How does a small helical protein grip a surface where oily side chains sit among charged ones? The site on this target, a BFN domain-containing protein from Marispirochaeta, spreads across a helix, strands and loops, mixing leucines, isoleucines and prolines with acidic residues. Covering nonpolar surface generally helps binding, but taking water away from a charge has a cost.

The target sequence: MLSKVIYSGIEMKHTITVAEVQGIALDRESQLPIVLLKTSHPGRIIPIPVGPSEASAIIVEVEKVHPPRPLTHDLIAELFHRHNFSLLYSEIRDRIEDTYTAFIHYRRHFRKHSMEVRPSDAIALALRMEAPIHINPLLLAEAEHSLDVFRHLHGDDILLLEPDYRDHAV

The starting design, a 72-residue minibinder with three helices: NRLLRLARRYFRFGKRRLRRNGGDEDELEELERAYERVEEAAEEGDDDDEDPALVDAFIAFLQVFFRVLRRR

Folding the sequences together gives this model.
């Protein structure tokens, strides 16, 4: 059964699951930092393994740090601007074994495009260009219901990002 | 200064984690030196969060932070 994604600037009509970066888990057993996305409607935690430089790039975007020389995602955003592309949303689509697949959805004029990217780039570009992060609702069935449950089950230390990006109630 | 406060928060978190998980003294020293460079840049930059030296020091600190905390 194909899920239908409906995006509206005014309201989400049916089953669009949007996520925000809530924090980064530092699992000693894994070799990778894990970006924690918190979804809404329903609320779930999607753990996205990323590399160290990818985690740093996501923090730079979450914290709105603007280096004097553009980083890779700044360069991509500038190319979008110069060529009149706009990012509509990023998407975390599938989980294949222990990795996620991701896409960016963008447009120029009335023509829409998509491109497969690394999940870390999908997250960083969405943050940089202020676009939503969509989660395929089929991924929610195996997701943990809250940060507290995730922390209890995995025992990981979690670096919560600034309060502006966190829901107080779990 | 905002970037210094962020670096201090991450440094305290990373220091606690390294000590609890048996990180060696070289890793802790490397993290501390990277944090101290953020501190020095913040003092020299008159609390300007967009000062290039401060931003570069902060980004370098983040790279060290995730590198030393990714131990097997």
């Amino acid at each position: 059964m194909l899920s239908k994604v409906i995006y509206s600037g005014i309201e989400m009509k049916h089953t669009i699951t949007v996520a925000e970066v809530q924090g980064i888990a530092l699992d000693r057993e894994s070799q990778l930092p894990i970006v924690l996305l918190k979804t809404s409607h329903p609320g779930r935690i999607i753990p996205i393994p990323v590399g160290p430089s990818e985690a740093s790039a996501i923090i730079v975007e979450v914290e709105k740090v603007h280096p004097p020389r553009p980083l890779t995602h700044d360069l991509i955003a500038e190319l979008f601007h110069r060529h009149n592309f706009s990012l509509l949303y990023s998407e975390i689509r599938d989980r294949i074994e222990d990795t996620y697949t991701a896409f960016i959805h963008y447009r120029r004029h009335f023509r829409k495009h998509s491109m497969e990217v690394r999940p870390s780039d999908a997250i960083a570009l969405a943050l940089r260009m202020e676009a939503p992060i969509h989660i395929n609702p089929l991924l929610l069935a195996e997701a943990e219901h809250s940060l507290d449950v995730f922390r209890h089950l995995h025992g990981d230390d979690i670096l919560l990002l600034e309060p502006d990006y966190r829901d107080h109630a779990v | 200064n905002r970037l210094l406060r962020l670096a201090r928060r991450y440094f305290r978190f990373g220091k606690r984690r390294l000590r609890r998980n048996g990180g060696d003294e070289d890793e802790l020293e490397e993290l501390e030196r990277a944090y101290e460079r953020v501190e020095e840049a913040a003092e020299e930059g008159d609390d300007d969060d967009e000062d290039p030296a401060l931003v570069d020091a902060f980004i370098a600190f983040l790279q060290v932070f995730f590198r030393v905390l990714r131990r097997r």

No lab measurement is involved: the structures are computed, and a prediction model's score for the interface decides each effect. Every trial alters the best design so far, called the parent.

## Trial 1: Leu6, Tyr10, Phe58 and Arg71

Binder Leu6 rests against target Glu63, while Tyr10 hydrogen-bonds to that glutamate and touches target Ile59 and Leu159. Binder Phe58 meets target Val65, and Arg71 grazes target Arg28. What follows from Leu6Glu, Tyr10Leu, Phe58Gln and Arg71Gln?

Prediction: The variant comes out far behind, and its placement is too uncertain to read contacts from. An acid beside target Glu63 and the loss of two aromatic rings are plausible causes, but cannot be separated.

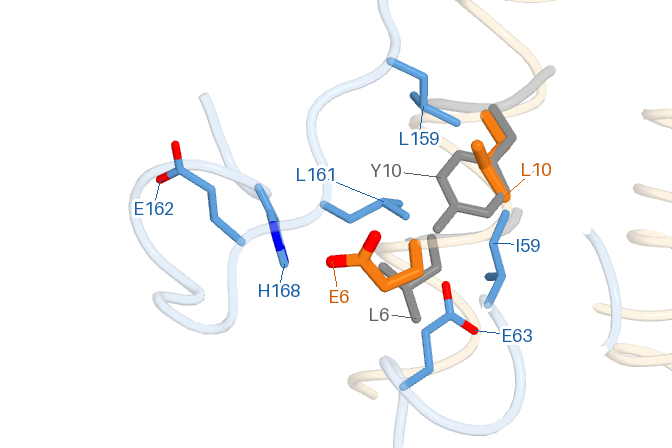
Tyr10Leu and Leu6Glu near target Ile59, Glu63 and Leu159, with old side chains gray, new ones orange and target residues blue. In every panel, a dashed line is a polar contact in that particular model; the text counts only contacts that most of the models share.

## Trial 2: Leu3, Tyr10, Arg17 and Leu62

Binder Arg17 lies against target Leu26, hydrogen-bonds to its backbone and forms a salt bridge with target Asp157. Binder Leu62 shares target Ile59 with Tyr10, and Leu3 skims target Val65. How do Leu3Met, Tyr10Asn, Arg17His and Leu62Phe fare?

Prediction: The predicted effect is strongly negative, again with no reliable model of the complex. Shorter side chains at binder positions 10 and 17 may fail to reach their partners, though the other changes could contribute.

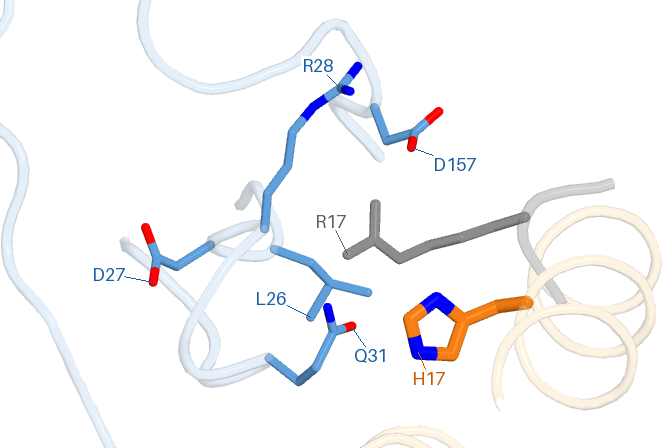
Arg17His with target Leu26, Gln31 and Asp157.

## Trial 3: Arg17 and Val55

Arg17Leu removes the binder's charged link to target Asp157 and its hydrogen bond to target Leu26. Val55Ala trims a helix 3 residue that sits on the target loop at Val65, Pro67 and Pro68. What is their joint effect?

Prediction: The design is predicted to bind more tightly and becomes the parent. Leu17 lies against target Leu26 and Asp157, binder Ala55 only brushes the loop, and binder Ile59 gains contact with target Val65. Nonpolar packing may serve better than the salt bridge, or alanine may let helix 3 settle more comfortably.

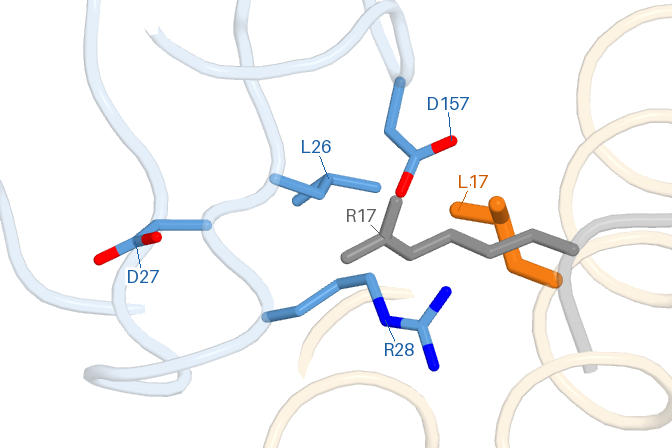
Arg17Leu with target Leu26, Arg28 and Asp157.

## Trial 4: Asp56 and Leu62

In helix 3, binder Asp56 touches target Pro68 and Leu62 touches target Ile59. What do Asp56Glu and Leu62Pro do?

Prediction: The pair is inferior by the score. Both contacts persist, and Pro62 adds packing and a backbone hydrogen bond with target Ser56, but binder Asn21 loses target Arg28 and Phe65 loses target Leu26. Proline lacks the amide hydrogen that helices rely on, so it may distort helix 3.

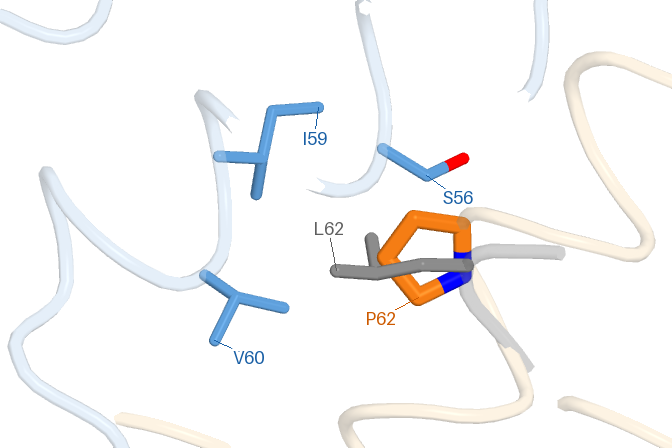
Leu62Pro with target Ser56, Ile59 and Val60.

## Trial 5: Leu3 and Arg72

The parent's Leu3 leans on target Val65, while its terminal Arg72 has no lasting partner. Do Leu3Ile and Arg72Phe matter?

Prediction: The variant comes out behind. Ile3 hardly reaches target Val65, Phe72 finds no partner, and binder Ile59 also loses Val65. Binder Leu62 gains target Ser56, but binder Asn21 and Phe65 shed contacts. Isoleucine branches close to the backbone and may fit this spot less well.

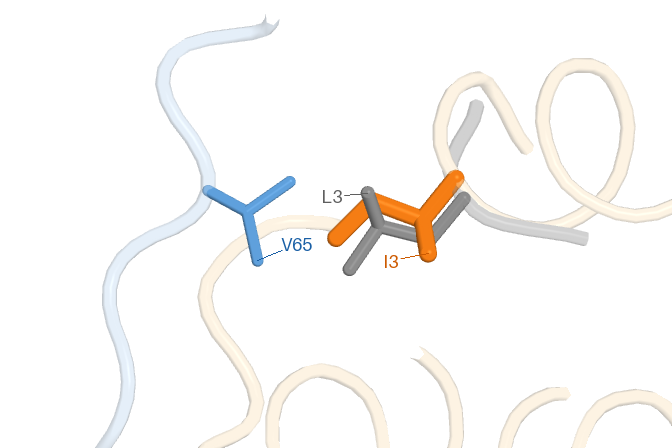
Leu3Ile with target Val65.

## Trial 6: Tyr10 and Leu62

The parent's Tyr10 spans target Ile59, Leu159 and Leu161 and hydrogen-bonds to target Glu63. Binder Leu62 also meets that isoleucine. How does the design respond to Tyr10Asn with Leu62Tyr?

Prediction: It is predicted to bind more weakly. Tyr62 keeps target Ile59, but Asn10 only grazes target Leu159, and binder Leu17 loses target Leu26. Asparagine is probably too short and polar for this oily patch.

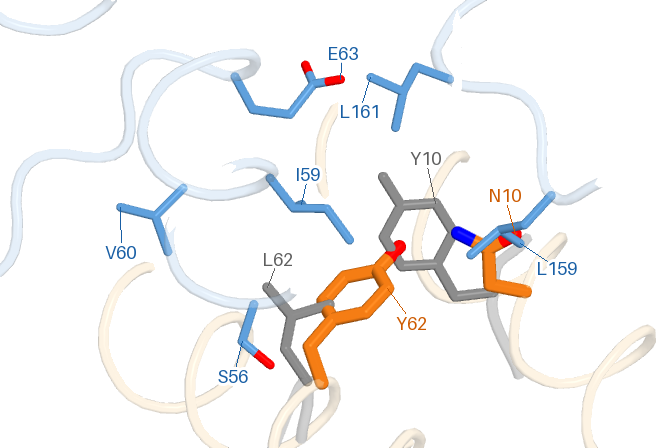
Tyr10Asn and Leu62Tyr with target Ile59, Glu63 and Leu159.

## Trial 7: Arg2 and Leu17

Binder Arg2 hydrogen-bonds to the backbone of target Glu63 but lies near the like charge of target Arg166. Binder Leu17 covers target Leu26 and Asp157. Where do Arg2His and the reversal Leu17Arg lead?

Prediction: The predicted effect is negative, although His2 hydrogen-bonds to target Glu63 and Arg17 recovers its hydrogen bond and salt bridge. Those bonds may not repay the cost of shedding water. That agrees with trial 3, but neither trial isolates position 17.

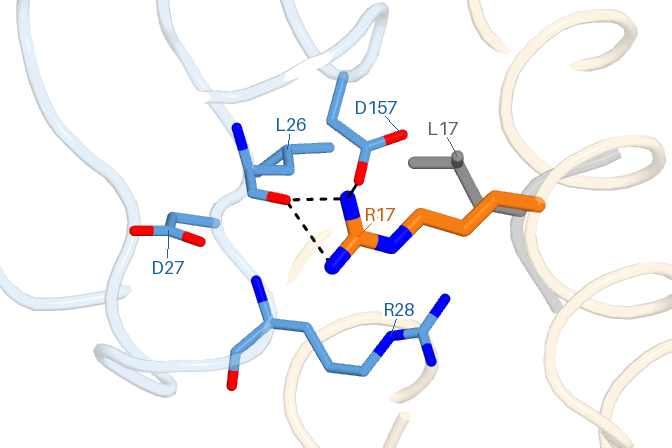
Leu17Arg with target Leu26, Arg28 and Asp157.

## Trial 8: Tyr10 and Gly45

Tyr10Ile removes the binder ring that touches target Ile59, Leu159 and Leu161, along with its hydrogen bond to target Glu63. Gly45Ala alters helix 2, away from the interface. How does this pair compare?

Prediction: It is superior by the score, and both changes carry forward. Ile10 keeps only target Leu159, and some contacts lapse elsewhere, but binder Ala55, Phe58 and Leu62 gain target Pro67, Ile59 and Ser56, respectively. A smaller nonpolar residue may let helix 3 move in, while alanine may steady helix 2.

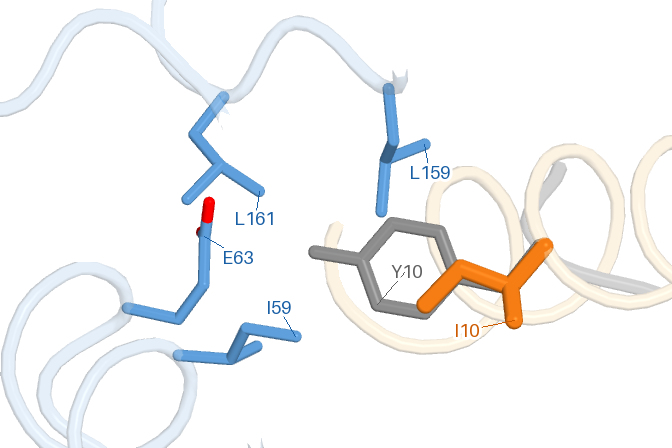
Tyr10Ile with target Ile59, Glu63, Leu159 and Leu161.

## Trial 9: Leu3 and Phe66

Binder Phe66 nestles among target Pro33, Pro52, Ala55, Ser56 and Ile59, and binder Leu3 touches target Val65. What happens when Leu3Phe and Phe66Leu swap their side chains?

Prediction: The variant is far inferior by the score, with no dependable placement on the target. Leucine probably cannot fill the pocket as the ring does, though added bulk at position 3 may also interfere.

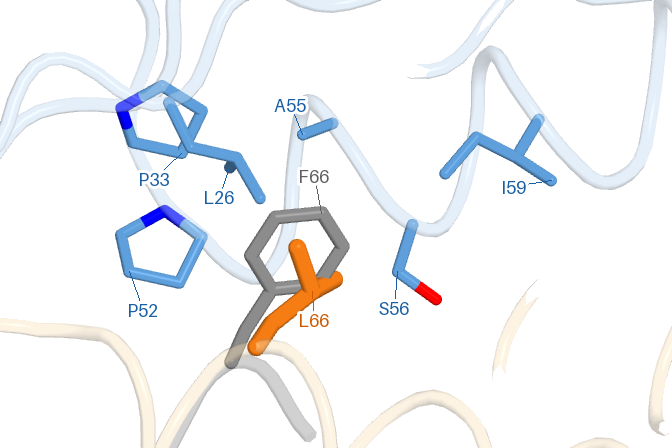
Phe66Leu with target Pro33, Pro52, Ala55, Ser56 and Ile59.

## Trial 10: Leu17, Pro52, Asp56 and Phe65

In the parent, Leu17 touches target Asp157, Pro52 and Asp56 meet target Pro68, and Phe65 skims target Leu26. What comes of Leu17His, Pro52Ile, Asp56Ile and Phe65Leu?

Prediction: The design is predicted to bind much more weakly. His17 touches target Leu26 and hydrogen-bonds to target Gln31 and Asp157, both isoleucines keep target Pro68, and Leu65 has no stable partner. Binder Ala55 loses target Pro67, and Arg71 loses its hydrogen bond to target Glu29. These mixed shifts do not explain so large a drop.

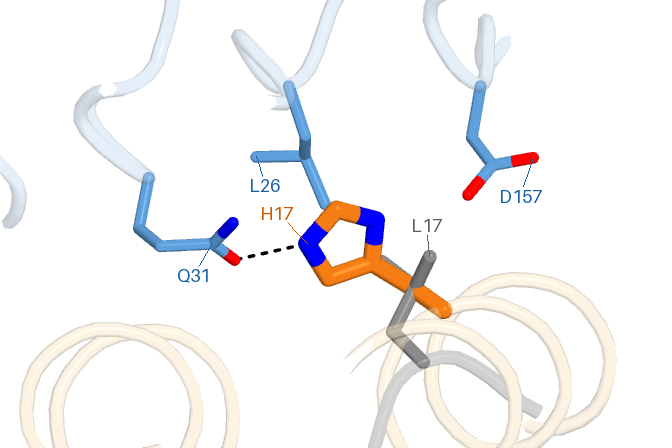
Leu17His with target Leu26, Gln31 and Asp157.

## Trial 11: Leu17 and Ala55

Binder Leu17 sits against target Asp157, and binder Ala55 against target Pro67. What is the effect of Leu17Asp with Ala55Met?

Prediction: The variant comes out behind. Asp17 makes no lasting contact, perhaps repelled by target Asp157. Met55 spreads over target Val65, His66 and Pro67, while binder Asp56 loses target Pro68 and binder Ile59 trades target Val60 for Leu71. The longer side chain may be nudging helix 3 out of position.

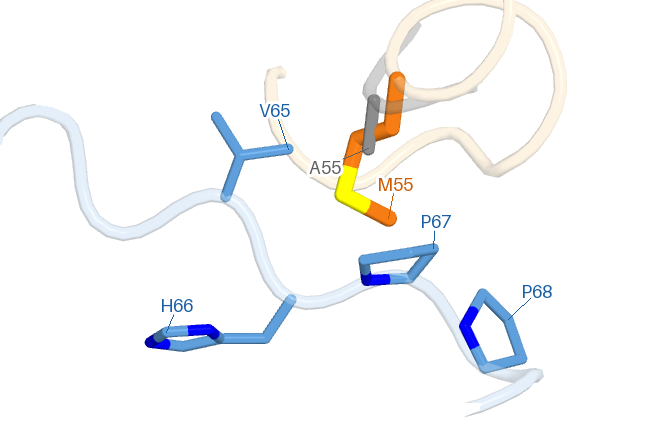
Ala55Met with target Val65, His66, Pro67 and Pro68.

## Trial 12: Leu6, Pro52, Leu69 and Arg71

Binder Leu6 and Pro52 touch target Glu63 and Pro68, respectively, and binder Leu69 brushes target Leu26 and Gln31. Binder Arg71 hydrogen-bonds to the backbone of target Glu29 and lies along Ser30 and Gln31. How do Leu6Ile, Pro52Leu, Leu69Phe and Arg71Ala perform?

Prediction: The predicted effect is negative. Ile6 and Leu52 keep their partners and Phe69 settles on target Leu26, but Ala71 scarcely reaches target Ser30 and binder Ala55 loses target Pro67. Giving up the arginine's hold may outweigh the new packing.

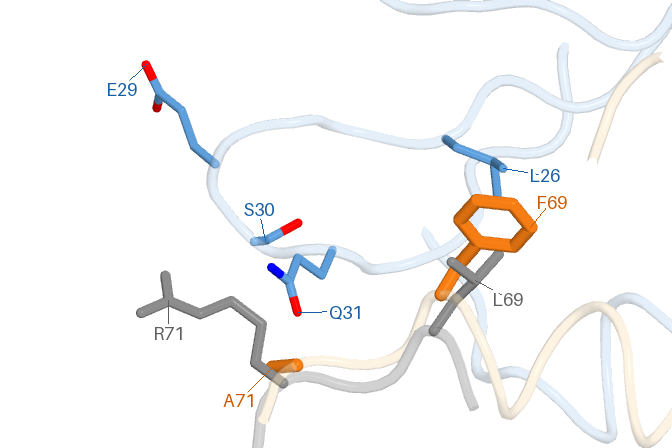
Arg71Ala and Leu69Phe with target Leu26, Glu29, Ser30 and Gln31.

## Trial 13: Ile10, Asp26, Arg70 and Arg72

Binder Ile10 contacts target Leu159, and Arg70 just grazes target Pro52. Binder Asp26 and Arg72 have no regular partners. What results from Ile10Met, Asp26Ser, Arg70Ala and Arg72Gln?

Prediction: The design comes out ahead and is the new parent. Met10 keeps target Leu159, Ala70 skims target Ser30, Gln31 and Leu32, and Ser26 and Gln72 stay free. Binder Leu6, Leu17 and Phe66 gain target Leu161, Leu26 and Ile24, respectively. Flexible methionine may help its neighbours seat themselves, though any of the four changes could be responsible.

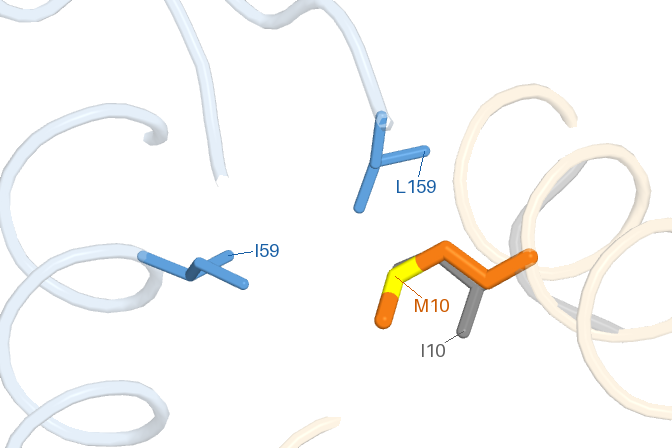
Ile10Met with target Ile59 and Leu159.

## Trial 14: Leu28 and Asp49

Neither binder Leu28, in helix 2, nor binder Asp49, in a loop, consistently touches the target. What do Leu28Phe and Asp49Glu bring?

Prediction: The variant is about level by the score, so the parent stays. Both new side chains remain off the interface, which probably explains the tolerance. Binder Arg9 gains contact with target Arg166 to no evident benefit.

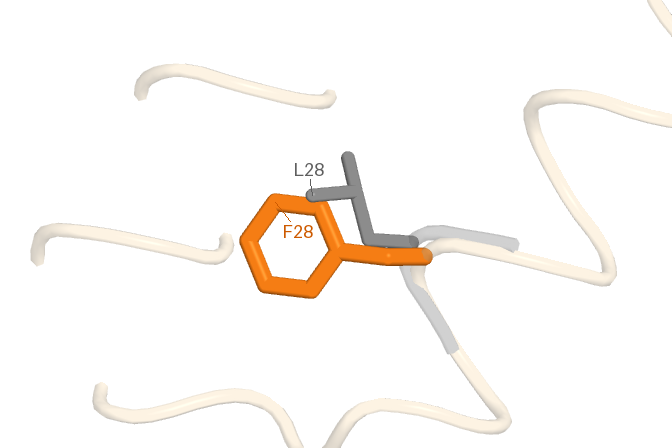
Leu28Phe, with no target residue near enough to draw.

## Trial 15: Met10 and Leu69

Binder Met10 rests on target Leu159, while Leu69 lightly touches target Leu26, Ser30 and Gln31. How does the design take Met10Ala and Leu69Ile?

Prediction: The predicted effect is strongly negative. Ile69 meets target Leu26, but Ala10 hardly reaches target Leu159, and binder Leu17 loses both its partners. Binder Arg20 also ends up near the like charge of target Arg28. Alanine may leave a gap that unsettles helix 1, although Leu69Ile could share the blame.

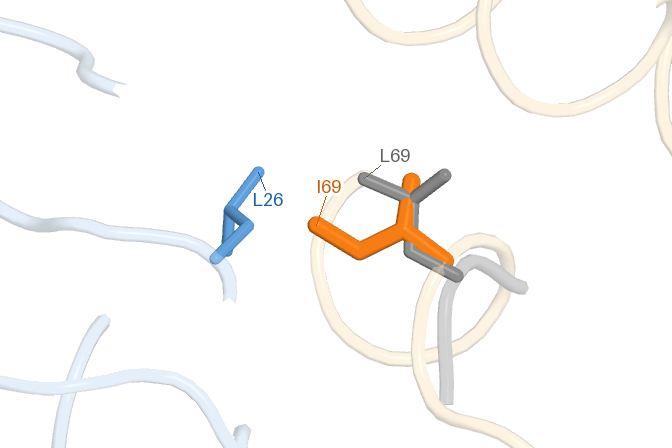
Leu69Ile with target Leu26.

## Trial 16: Glu50 and Asp56

Binder Glu50, in a loop, brushes target His66, and Asp56 lies on target Pro68. What happens when Glu50Lys and Asp56Gln replace both acids?

Prediction: The predicted effect is roughly neutral, and the parent is retained. Lys50 has no lasting contact, Gln56 only skims target Pro68, and binder Phe66 loses target Leu26. Neither acid appears essential.

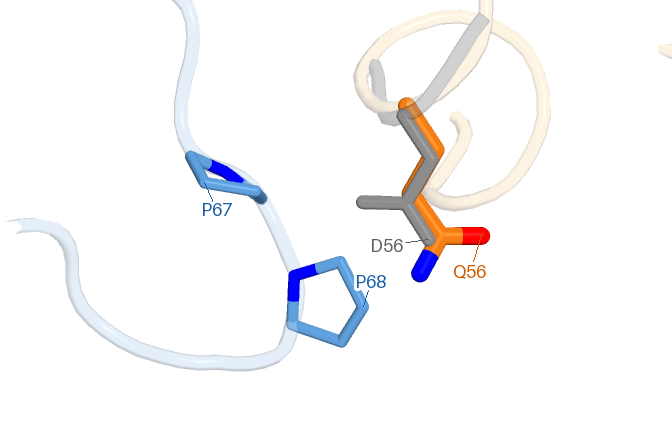
Asp56Gln with target Pro67 and Pro68.

## Trial 17: Asn21 and Ala55

Binder Asn21 grazes target Gln31, and binder Ala55 sits on target Pro67. How does Asn21Asp fare alongside the reversal Ala55Val?

Prediction: The variant is predicted to bind more weakly. Asp21 forms a salt bridge with target Arg28, and Val55 touches target Val65 and Pro67. However, binder Leu3, Leu6 and Ile59 lose target Val65, Leu161 and Val60, respectively. As with methionine, extra bulk at position 55 may cost packing elsewhere.

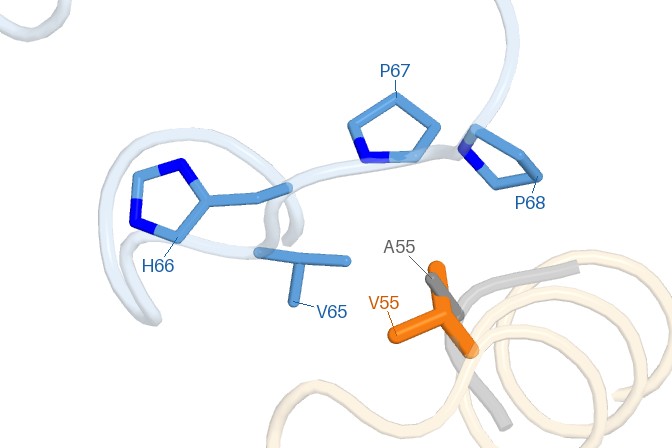
Ala55Val with target Val65, His66, Pro67 and Pro68.

## What the predictions favor

The best design comes from trial 13 and is far superior to the start by the score. It carries Tyr10Met, Arg17Leu, Asp26Ser, Gly45Ala, Val55Ala, Arg70Ala and Arg72Gln, and its interface is predicted with confidence.

Its sequence: NRLLRLARRMFRFGKRLLRRNGGDESELEELERAYERVEEAAEEADDDDEDPALADAFIAFLQVFFRVLARQ

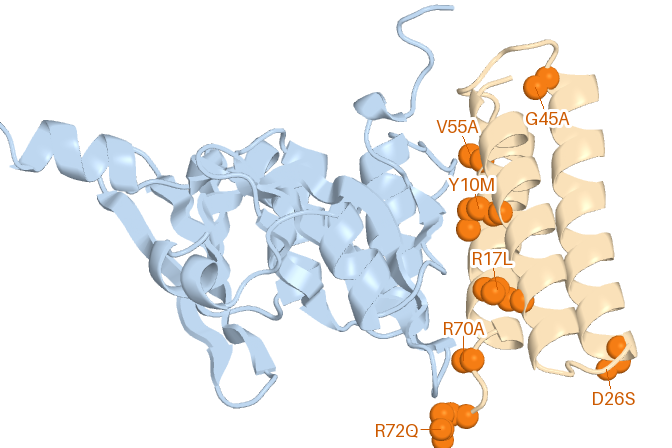
The final complex, with the target pale blue, the binder pale orange and side chains that differ from the start as orange spheres.

Every trial combines changes, so preferences at single positions are inferences. The predictions favor a largely nonpolar face on helices 1 and 3. Binder Phe66 fills the pocket around target Pro33, Ala55 and Ile59, and binder Phe13, never varied, covers target Leu26 and Asp157 through Leu159. Binder Leu3, Leu6, Phe58, Ile59 and Leu62 extend the packing, while binder Arg2, Arg9, Arg20 and Arg71 make polar links around it.

At binder position 10 the predictions favor a medium-sized nonpolar side chain against target Leu159: methionine or isoleucine, with leucine seen only in a poorly scoring combination. They also favor leucine at 17 and a small alanine at 55, facing the target's proline loop. They argue against alanine or asparagine at 10, charged residues or histidine at 17, more bulk at 55, proline at 62 and loss of the ring at 66. On this target, an added salt bridge or hydrogen bond seems to count for less than side chains sized to let both helices pack together against the site.